The binder covers a patch of helices and loops on a carrier domain-containing protein from Nitrospina sp., where a largely hydrophobic center is bordered by acidic and other polar side chains. The binder is a nanobody (VHH) of 126 residues, numbered sequentially along the chain rather than by an antibody scheme. All structures and outcomes here come from computational prediction, not from measurement.

Target sequence: MSNVEIDREKIVSELIHFFQTEFPNPGIELTRTSDLPSLFLIDSLRVLTTVIHLEQQFGISLVESDINADIFQNIESLTNFVLTKLSTT

Starting binder sequence: QVQLVESGGGLVQPGGSLRLSCAASGSISSVIGRGWYRQAPGKQRELVAHISRSGTIIYADSVKGRFTISRDNAKNTVYLQMNSLKPEDTAVYYCNEVRINSGSGPSFAGLFADSWGQGTQVTVSS

Folding the sequences together gives this model.
């Protein structure tokens, strides 16, 4: 397993834990392809909270131009975004 | 600001059908998700159907098989086809979007916004 794949699995795990603890939705099994907008990101405050968490947990610096709507689709999209930011920091 | 305009509500008999429309101003590229919610008197607002940016659709259990959400991105419009209507579907139906609000300031404050329509009444009664 490559170093990128090891980092990917750690990021996936952290994000799953974050959504399960910060936005409780009992009875939902969260996977990397689960639809975040419908299950968890139901309002703008939750989206903002998620972005702040990405910065703090992964030590990345974000600006408005980094943010597009596609990154919030699922855990895999968020993970790819974080990996991209880590590789360009 | 983004405006959401709902239409298509009304009075219908049990077993009947209605089609709701929600036209949005603003760019579709900034939409994270869109959906329909409803609120009956004395009850909390509840999700009816949601369509994500990628086209992933979720329905409340109470409407599965009877309601269909769809969209026309060229018209910035989301639809809710409601078939086999029951008295318990009586409610005010609201369109909702969660979106990116570009140019909102020097920080992430206000970068994301919730938009709601005014609501349209659906009454299912014999």
């Amino acid at each position: 397993m490559s170093n990128v794949e090891i980092d990917r699995e750690k990021i996936v795990s952290e994000l799953i834990h974050f959504f399960q603890t910060e936005f409780p939705n009992p009875g939902i099994e969260l996977t990397r392809t689960s639809d975040l907008p419908s299950l968890f990101l139901i309002d703008s405050l939750r989206v903002l909270t998620t972005v702040i968490h990405l910065e703090q947990q992964f030590g990345i610096s974000l600006v408005e131009s980094d943010i597009n709507a596609d990154i919030f689709q699922n855990i895999e999209s968020l993970t790819n975004f974080v990996l991209t930011k880590l590789s360009t920091t | 600001q983004v405006q959401l305009v709902e239409s298509g509500g009304g009075l219908v008999q049990p077993g009947g059908s209605l089609r709701l429309s929600c036209a949005a101003s603003g760019s579709i590229s900034s939409v994270i998700g869109r959906g329909w919610y409803r609120q009956a008197p004395g009850k909390q607002r509840e999700l009816v159907a949601h369509i994500s940016r990628s086209g992933t659709i979720i329905y409340a259990d109470s409407v599965k098989g009877r309601f269909t959400i769809s969209r026309d991105n060229a018209k910035n419009t989301v639809y809710l086809q409601m078939n086999s209507l029951k008295p318990e579907d009586t409610a005010v139906y609201y369109c909702n979007e969660v979106r990116i609000n570009s140019g909102s300031g020097p920080s992430f404050a206000g970068l994301f916004a919730d938009s709601w329509g005014q609501g349209t009444q659906v009454t299912v009664s014999s």

In the starting design, CDR3 lies across the target's V47, L48, V51, I67 and F72 and reaches its acidic D43 and E64. CDR2 covers the target loop around D35 and P37 and extends to D70 and Q73, while I32 of CDR1 touches P37, V47, A69 and F72. Each candidate is made from the best design so far and compared with it.

## Candidate 1: I100A

The binder bearing I100A is predicted to fall far short of the starting design. I100 in CDR3 rests against the target's I67, N68 and A69, whereas the alanine variant has no reliable placement on the target. A methyl group is probably too small to fill the space that isoleucine occupies.

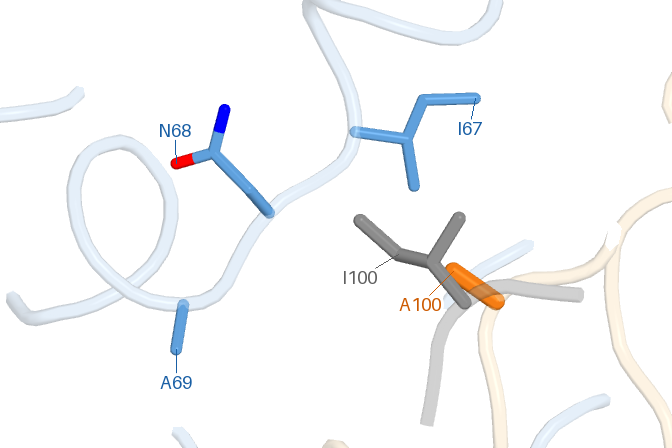
I100A beside target residues I67, N68 and A69, with the old side chain in gray, the new one in orange and the target's residues in blue. Here and below, any dashes link polar atoms that lie close in one sampled model; the text goes by what most predictions agree on, which may be fewer bonds.

## Candidate 2: V98K+S104K

V98K+S104K is predicted to be very unfavorable for binding. In CDR3, V98 lies against the target's D43 and S104 only grazes E64. Lysines might seem natural partners for these acids, but the model finds no convincing complex. Either change could be responsible.

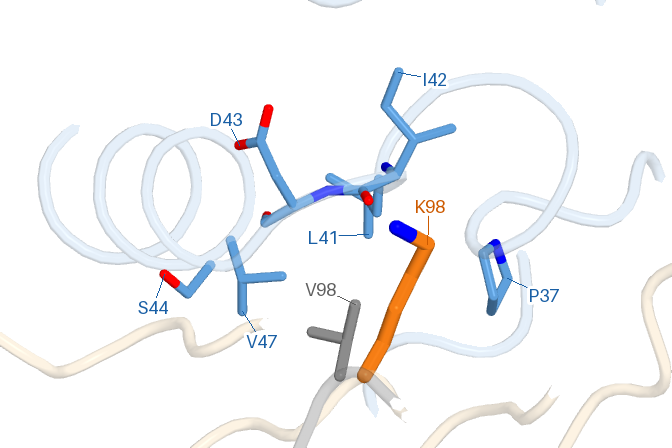
V98K, laid onto the earlier design's pose, near target residues I42, D43, S44 and V47.

## Candidate 3: S54T

With S54T in place, modelled binding is much weaker than for the best design so far. S54 in CDR2 touches the target's Q73. Threonine keeps the hydroxyl and adds only a methyl group, yet the binder's position becomes uncertain. The contacts do not explain so large an effect.

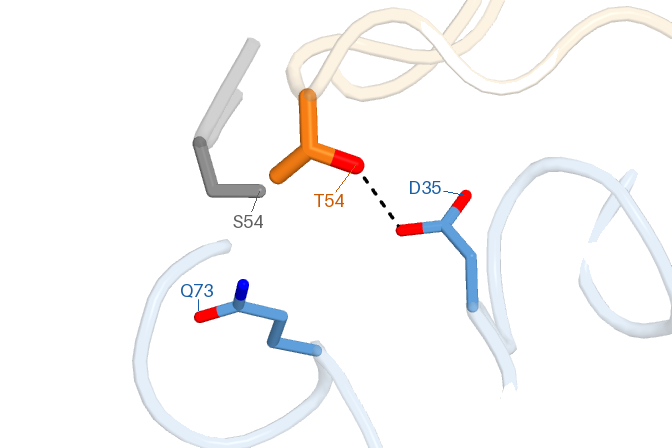
S54T with target residues D35 and Q73.

## Candidate 4: G105I

The binder bearing G105I does far worse in the prediction than the best design so far. G105 makes only glancing contact with the target's E64, and the variant gives no dependable complex. Glycine allows backbone angles that isoleucine resists, so the cost may lie in the shape of CDR3.

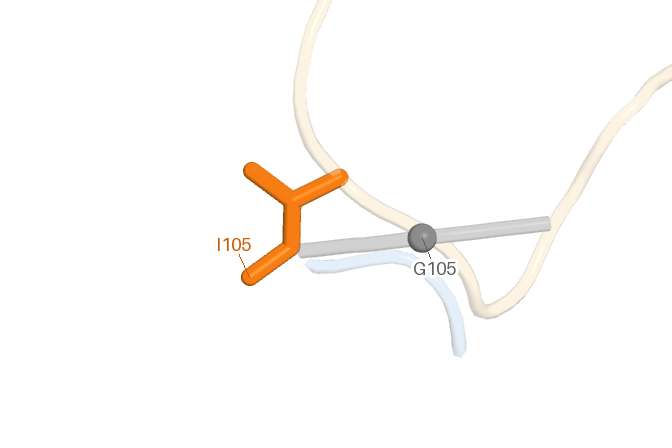
G105I, laid onto the earlier design's pose, with no target residue near enough to be drawn.

## Candidate 5: V98L

V98L is computed to be favorable for binding. Valine touches the target's D43, while leucine, one carbon longer, reaches both D43 and S44. Elsewhere, the binder's I32 loses its contact with the target's F72. The extra reach plausibly fills this spot better without adding charge. V98L is carried forward, and this becomes the best design so far.

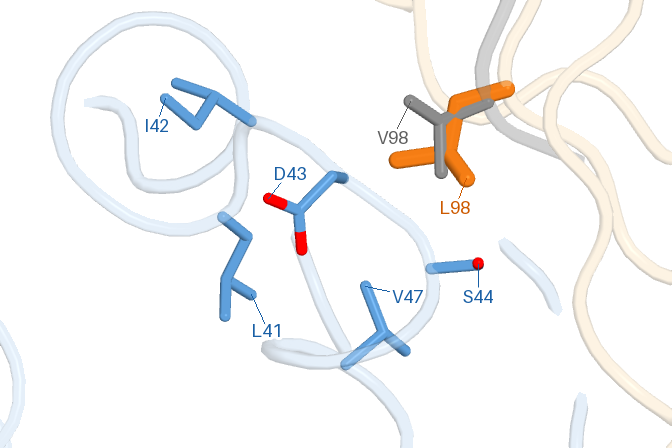
V98L among target residues L41, I42, D43, S44 and V47.

## Candidate 6: D114Y

With D114Y in place, predicted binding is far weaker than for the best design so far. D114 in CDR3 sits against the target's D43 and hydrogen-bonds to both the backbone and the side chain of S44. The tyrosine variant cannot be placed with confidence. A short carboxylate suits the exposed backbone at the start of a helix, and a large ring is unlikely to reproduce that geometry.

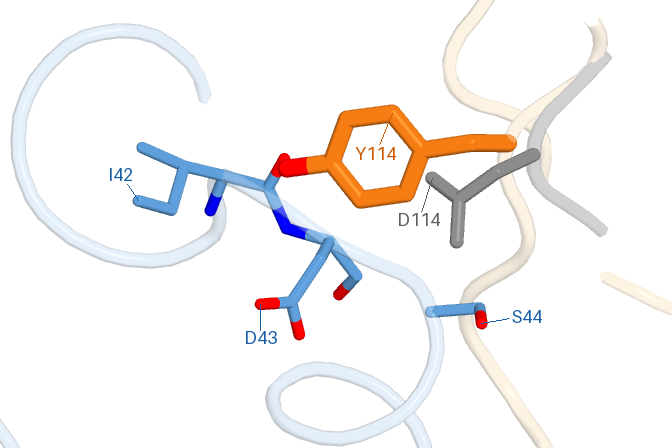
D114Y, laid onto the earlier design's pose, beside target residues I42, D43 and S44.

## Candidate 7: H50R+L98Y

The binder bearing H50R+L98Y is expected to underperform the best design so far by a wide margin. H50 in CDR2 rests on the target's P37 and S38, and L98 on D43 and S44. Both replacements are bulkier, and no clear binding mode emerges. Crowding at either site is a possible cause.

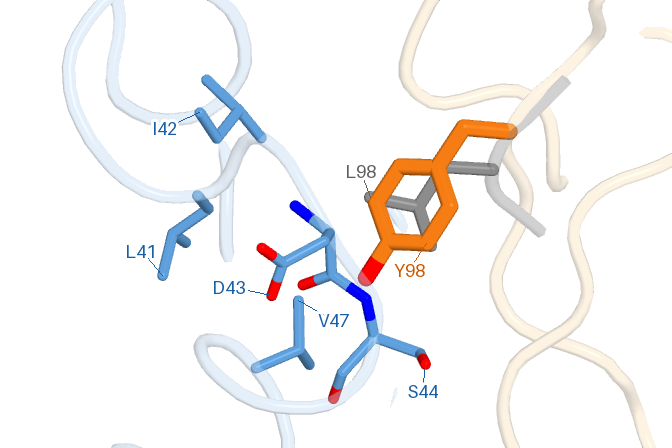
L98Y among target residues L41, I42, D43, S44 and V47.

## Candidate 8: L98M+S102D

L98M+S102D is strongly unfavorable for predicted binding, and leaves the complex poorly defined. Methionine replaces the branched leucine against the target's D43 and S44 with a more flexible chain. Aspartate puts a negative charge where S102 brushes the target's E64. Poorer fit and charge repulsion are both plausible, and the pair does not separate them.

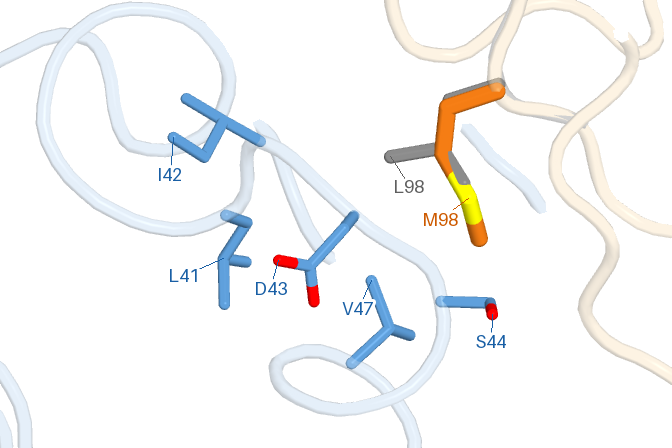
L98M with target residues I42, D43, S44 and V47.

## Candidate 9: R53M

With R53M in place, computed binding is much weaker than for the best design so far. R53 in CDR2 lies on the target's A69 and forms a salt bridge with D70. Methionine offers a long chain but no charge, and the variant has no trustworthy pose. This suggests that the salt bridge matters.

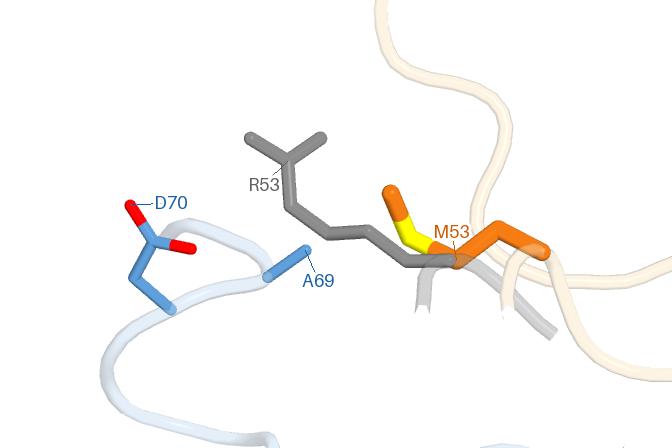
R53M next to target residues A69 and D70.

## Candidate 10: S104T+F108H

The binder bearing S104T+F108H is predicted to perform like the best design so far. In that design the backbone of S104 hydrogen-bonds to the target's E64, and threonine keeps this bond. F108 contacts the target's V51, L62 and V63, while histidine lies against L48, V51 and E55 and hydrogen-bonds to E55. The new polar contact may offset the lost hydrophobic ones. Neither change is kept.

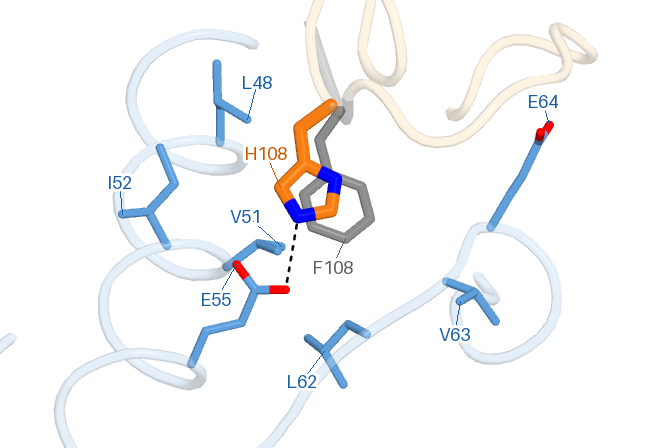
F108H with target residues L48, V51, E55, L62 and V63.

## Candidate 11: D114Q

D114Q is modelled as very unfavorable for binding. Glutamine still touches the target's D43, but it gives up aspartate's hydrogen bonds to S44 and bonds to the backbone of I42 instead. Together with D114Y, this suggests that the position depends on the specific fit of aspartate to S44, which a longer, neutral group does not replace.

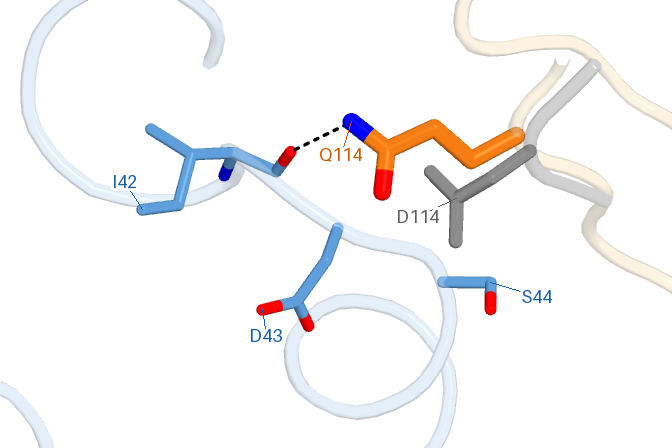
D114Q beside target residues I42, D43 and S44.

## Candidate 12: S52Q+G103I

With S52Q+G103I in place, binding is expected to be far weaker than for the best design so far. S52 in CDR2 hydrogen-bonds to the target's D35 and touches P37, and the backbone of G103 bonds to E64. With larger residues at both positions, the model cannot settle on a complex. Glutamine may be too long for its spot, or isoleucine may distort CDR3.

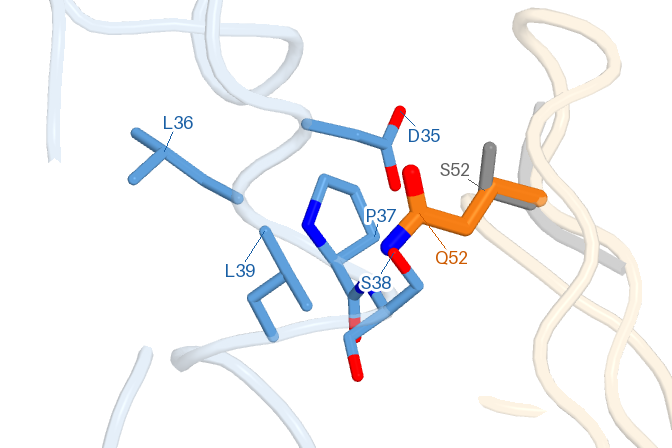
S52Q, laid onto the earlier design's pose, near target residues D35, P37 and S38.

## Candidate 13: T56H+I100G

The binder bearing T56H+I100G is predicted to fare much worse than the best design so far, and its placement is unresolved. T56 in CDR2 touches and hydrogen-bonds to the target's D35, while I100 covers I67, N68 and A69. Given the result for I100A, removing this side chain altogether could account for the loss, so little can be concluded about T56H.

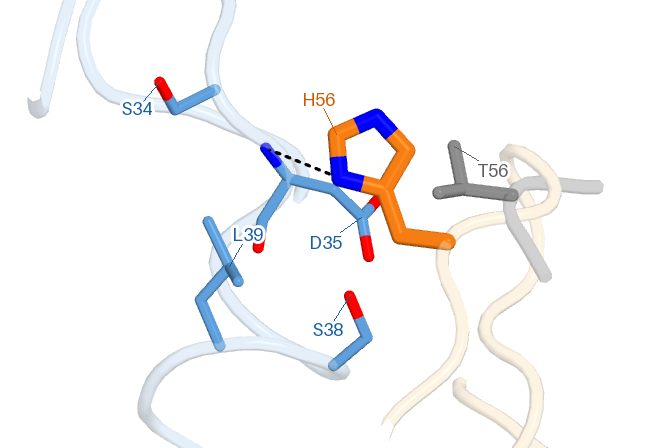
T56H near target residues S34, D35, S38 and L39.

## Candidate 14: R53V+S104L

R53V+S104L is computed to be highly unfavorable for binding, with no credible pose. Valine cannot form the salt bridge that R53 makes with the target's D70, and leucine adds hydrophobic bulk where the backbone of S104 bonds to E64. As with R53M, the missing charge may be explanation enough, and the share due to S104L is unknown.

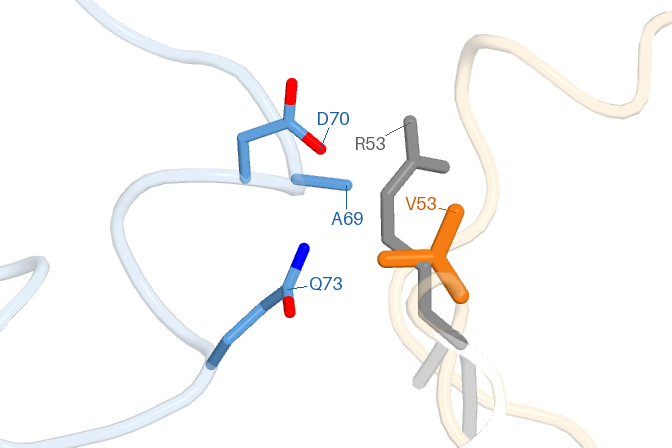
R53V with target residues A69, D70 and Q73.

## Candidate 15: L98S

With L98S in place, predicted binding is much weaker than for the best design so far. Leucine lies against the target's D43 and S44, whereas the serine variant has no well-defined position on the target. Although both neighbors are polar, the site seems to need nonpolar bulk more than a small hydrogen-bonding group.

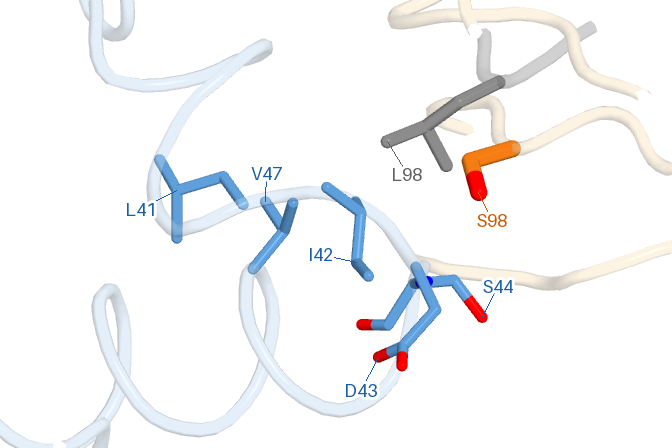
L98S among target residues L41, I42, D43, S44 and V47.

## Candidate 16: F108L+F112M

The binder bearing F108L+F112M underperforms the best design so far in the prediction. Leucine at 108 keeps the target's V51 and V63 but loses L62. F112 spans the target's S44, V47, L48, V51, I67 and F72, of which methionine retains only S44, V47 and L48.

The surroundings shift too. The binder's I100 gains contact with F72 and the backbone of G110 bonds to E64, while H50 and S52 lose P37 and L111 loses E64. Thinner coverage of the hydrophobic center is a likely cause, though neither change is isolated.

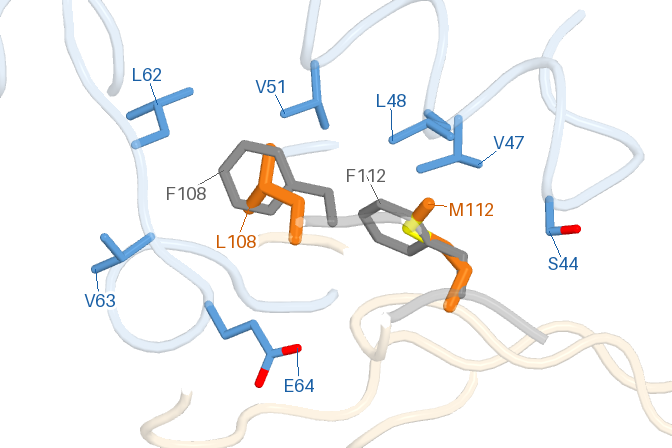
F108L+F112M with target residues S44, V47, L48, V51, L62 and V63.

## Candidate 17: L98E

L98E is predicted to be severely unfavorable for binding. The change puts a carboxylate where leucine meets the target's D43 and S44, and no reliable complex results. Repulsion from D43 may add to the loss of nonpolar bulk already seen with serine.

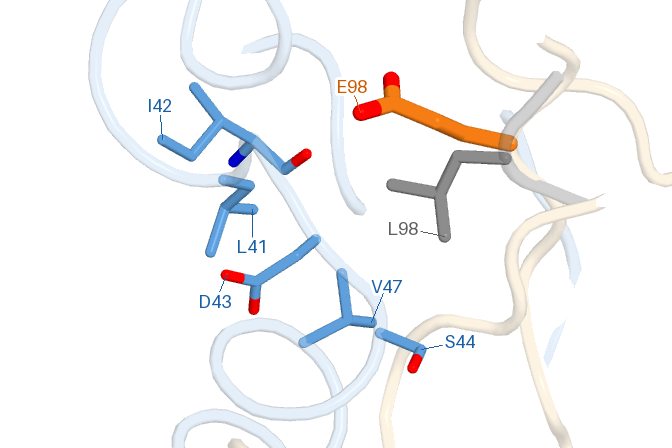
L98E, laid onto the earlier design's pose, near target residues I42, D43, S44 and V47.

## Candidate 18: G103P

With G103P in place, modelled binding is about the same as for the best design so far. The backbone hydrogen bond from G103 to the target's E64 disappears, and proline, which has no amide hydrogen, only skims that residue. The binder's F108 gains contact with E64. The bond therefore appears dispensable or easily compensated. The change is not kept.

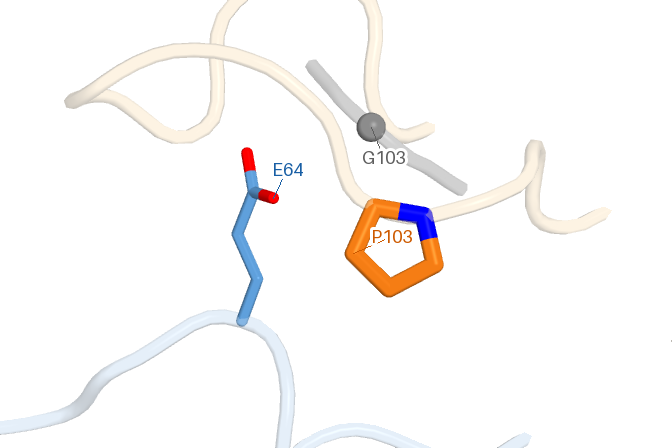
G103P beside target residue E64.

## Candidate 19: S30G+L111S

The binder bearing S30G+L111S is predicted to outperform the best design so far. Position 30 in CDR1 hardly reaches the target's A69, whether as serine or glycine. L111 in CDR3 rests on the target's E64 and I67, while serine gives up I67, stays against E64 and hydrogen-bonds to it. The binder's F108 also trades contact with V63 for I52.

A hydroxyl plausibly suits the acidic E64 better than leucine does, but S30G may contribute through the shape of CDR1, and the two are not tested apart. Both changes are carried forward.

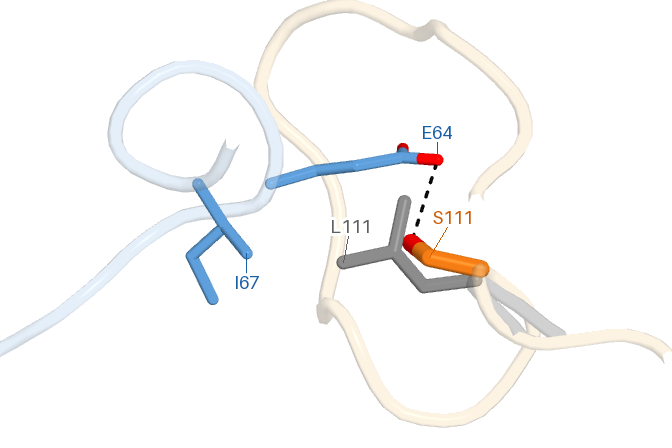
L111S with target residues E64 and I67.

## The final design

The best design overall carries S30G+V98L+L111S. It has a confidently modelled interface and is predicted to bind far better than the starting design.

Final binder sequence: QVQLVESGGGLVQPGGSLRLSCAASGSISGVIGRGWYRQAPGKQRELVAHISRSGTIIYADSVKGRFTISRDNAKNTVYLQMNSLKPEDTAVYYCNELRINSGSGPSFAGSFADSWGQGTQVTVSS

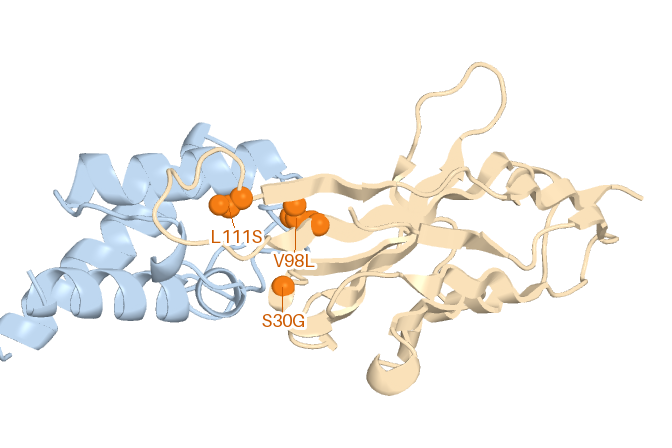
The whole final complex, with the target in pale blue, the binder in pale orange and the side chains that differ from the start as orange spheres.

## What this target wants from a binder

The predictions favor substantial nonpolar side chains in CDR3. F112 spans the target's hydrophobic center from V47 and L48 to I67 and F72, and I100 covers I67 through A69. At 98, against the target's D43 and S44, leucine is preferred to valine. F108 lies on the helix bearing L48, V51 and I52, where histidine, tried alongside S104T, is also tolerated.

Around the rim, the predictions favor precisely matched polar partners: aspartate at 114 for the target's S44 and arginine at 53 for its D70. The small hydroxyl residues S52, S54 and T56 all hydrogen-bond to the target's D35 in the final design. Serine at 111 pairs with the target's E64, although its predicted benefit is seen only together with S30G.

The predictions argue against shrinking I100, putting serine or glutamate at 98, replacing D114 or R53, and giving up both phenylalanines at 108 and 112 together. Even slight contact is no guarantee of spare room, since S54T and G105I each carry a large predicted cost on their own.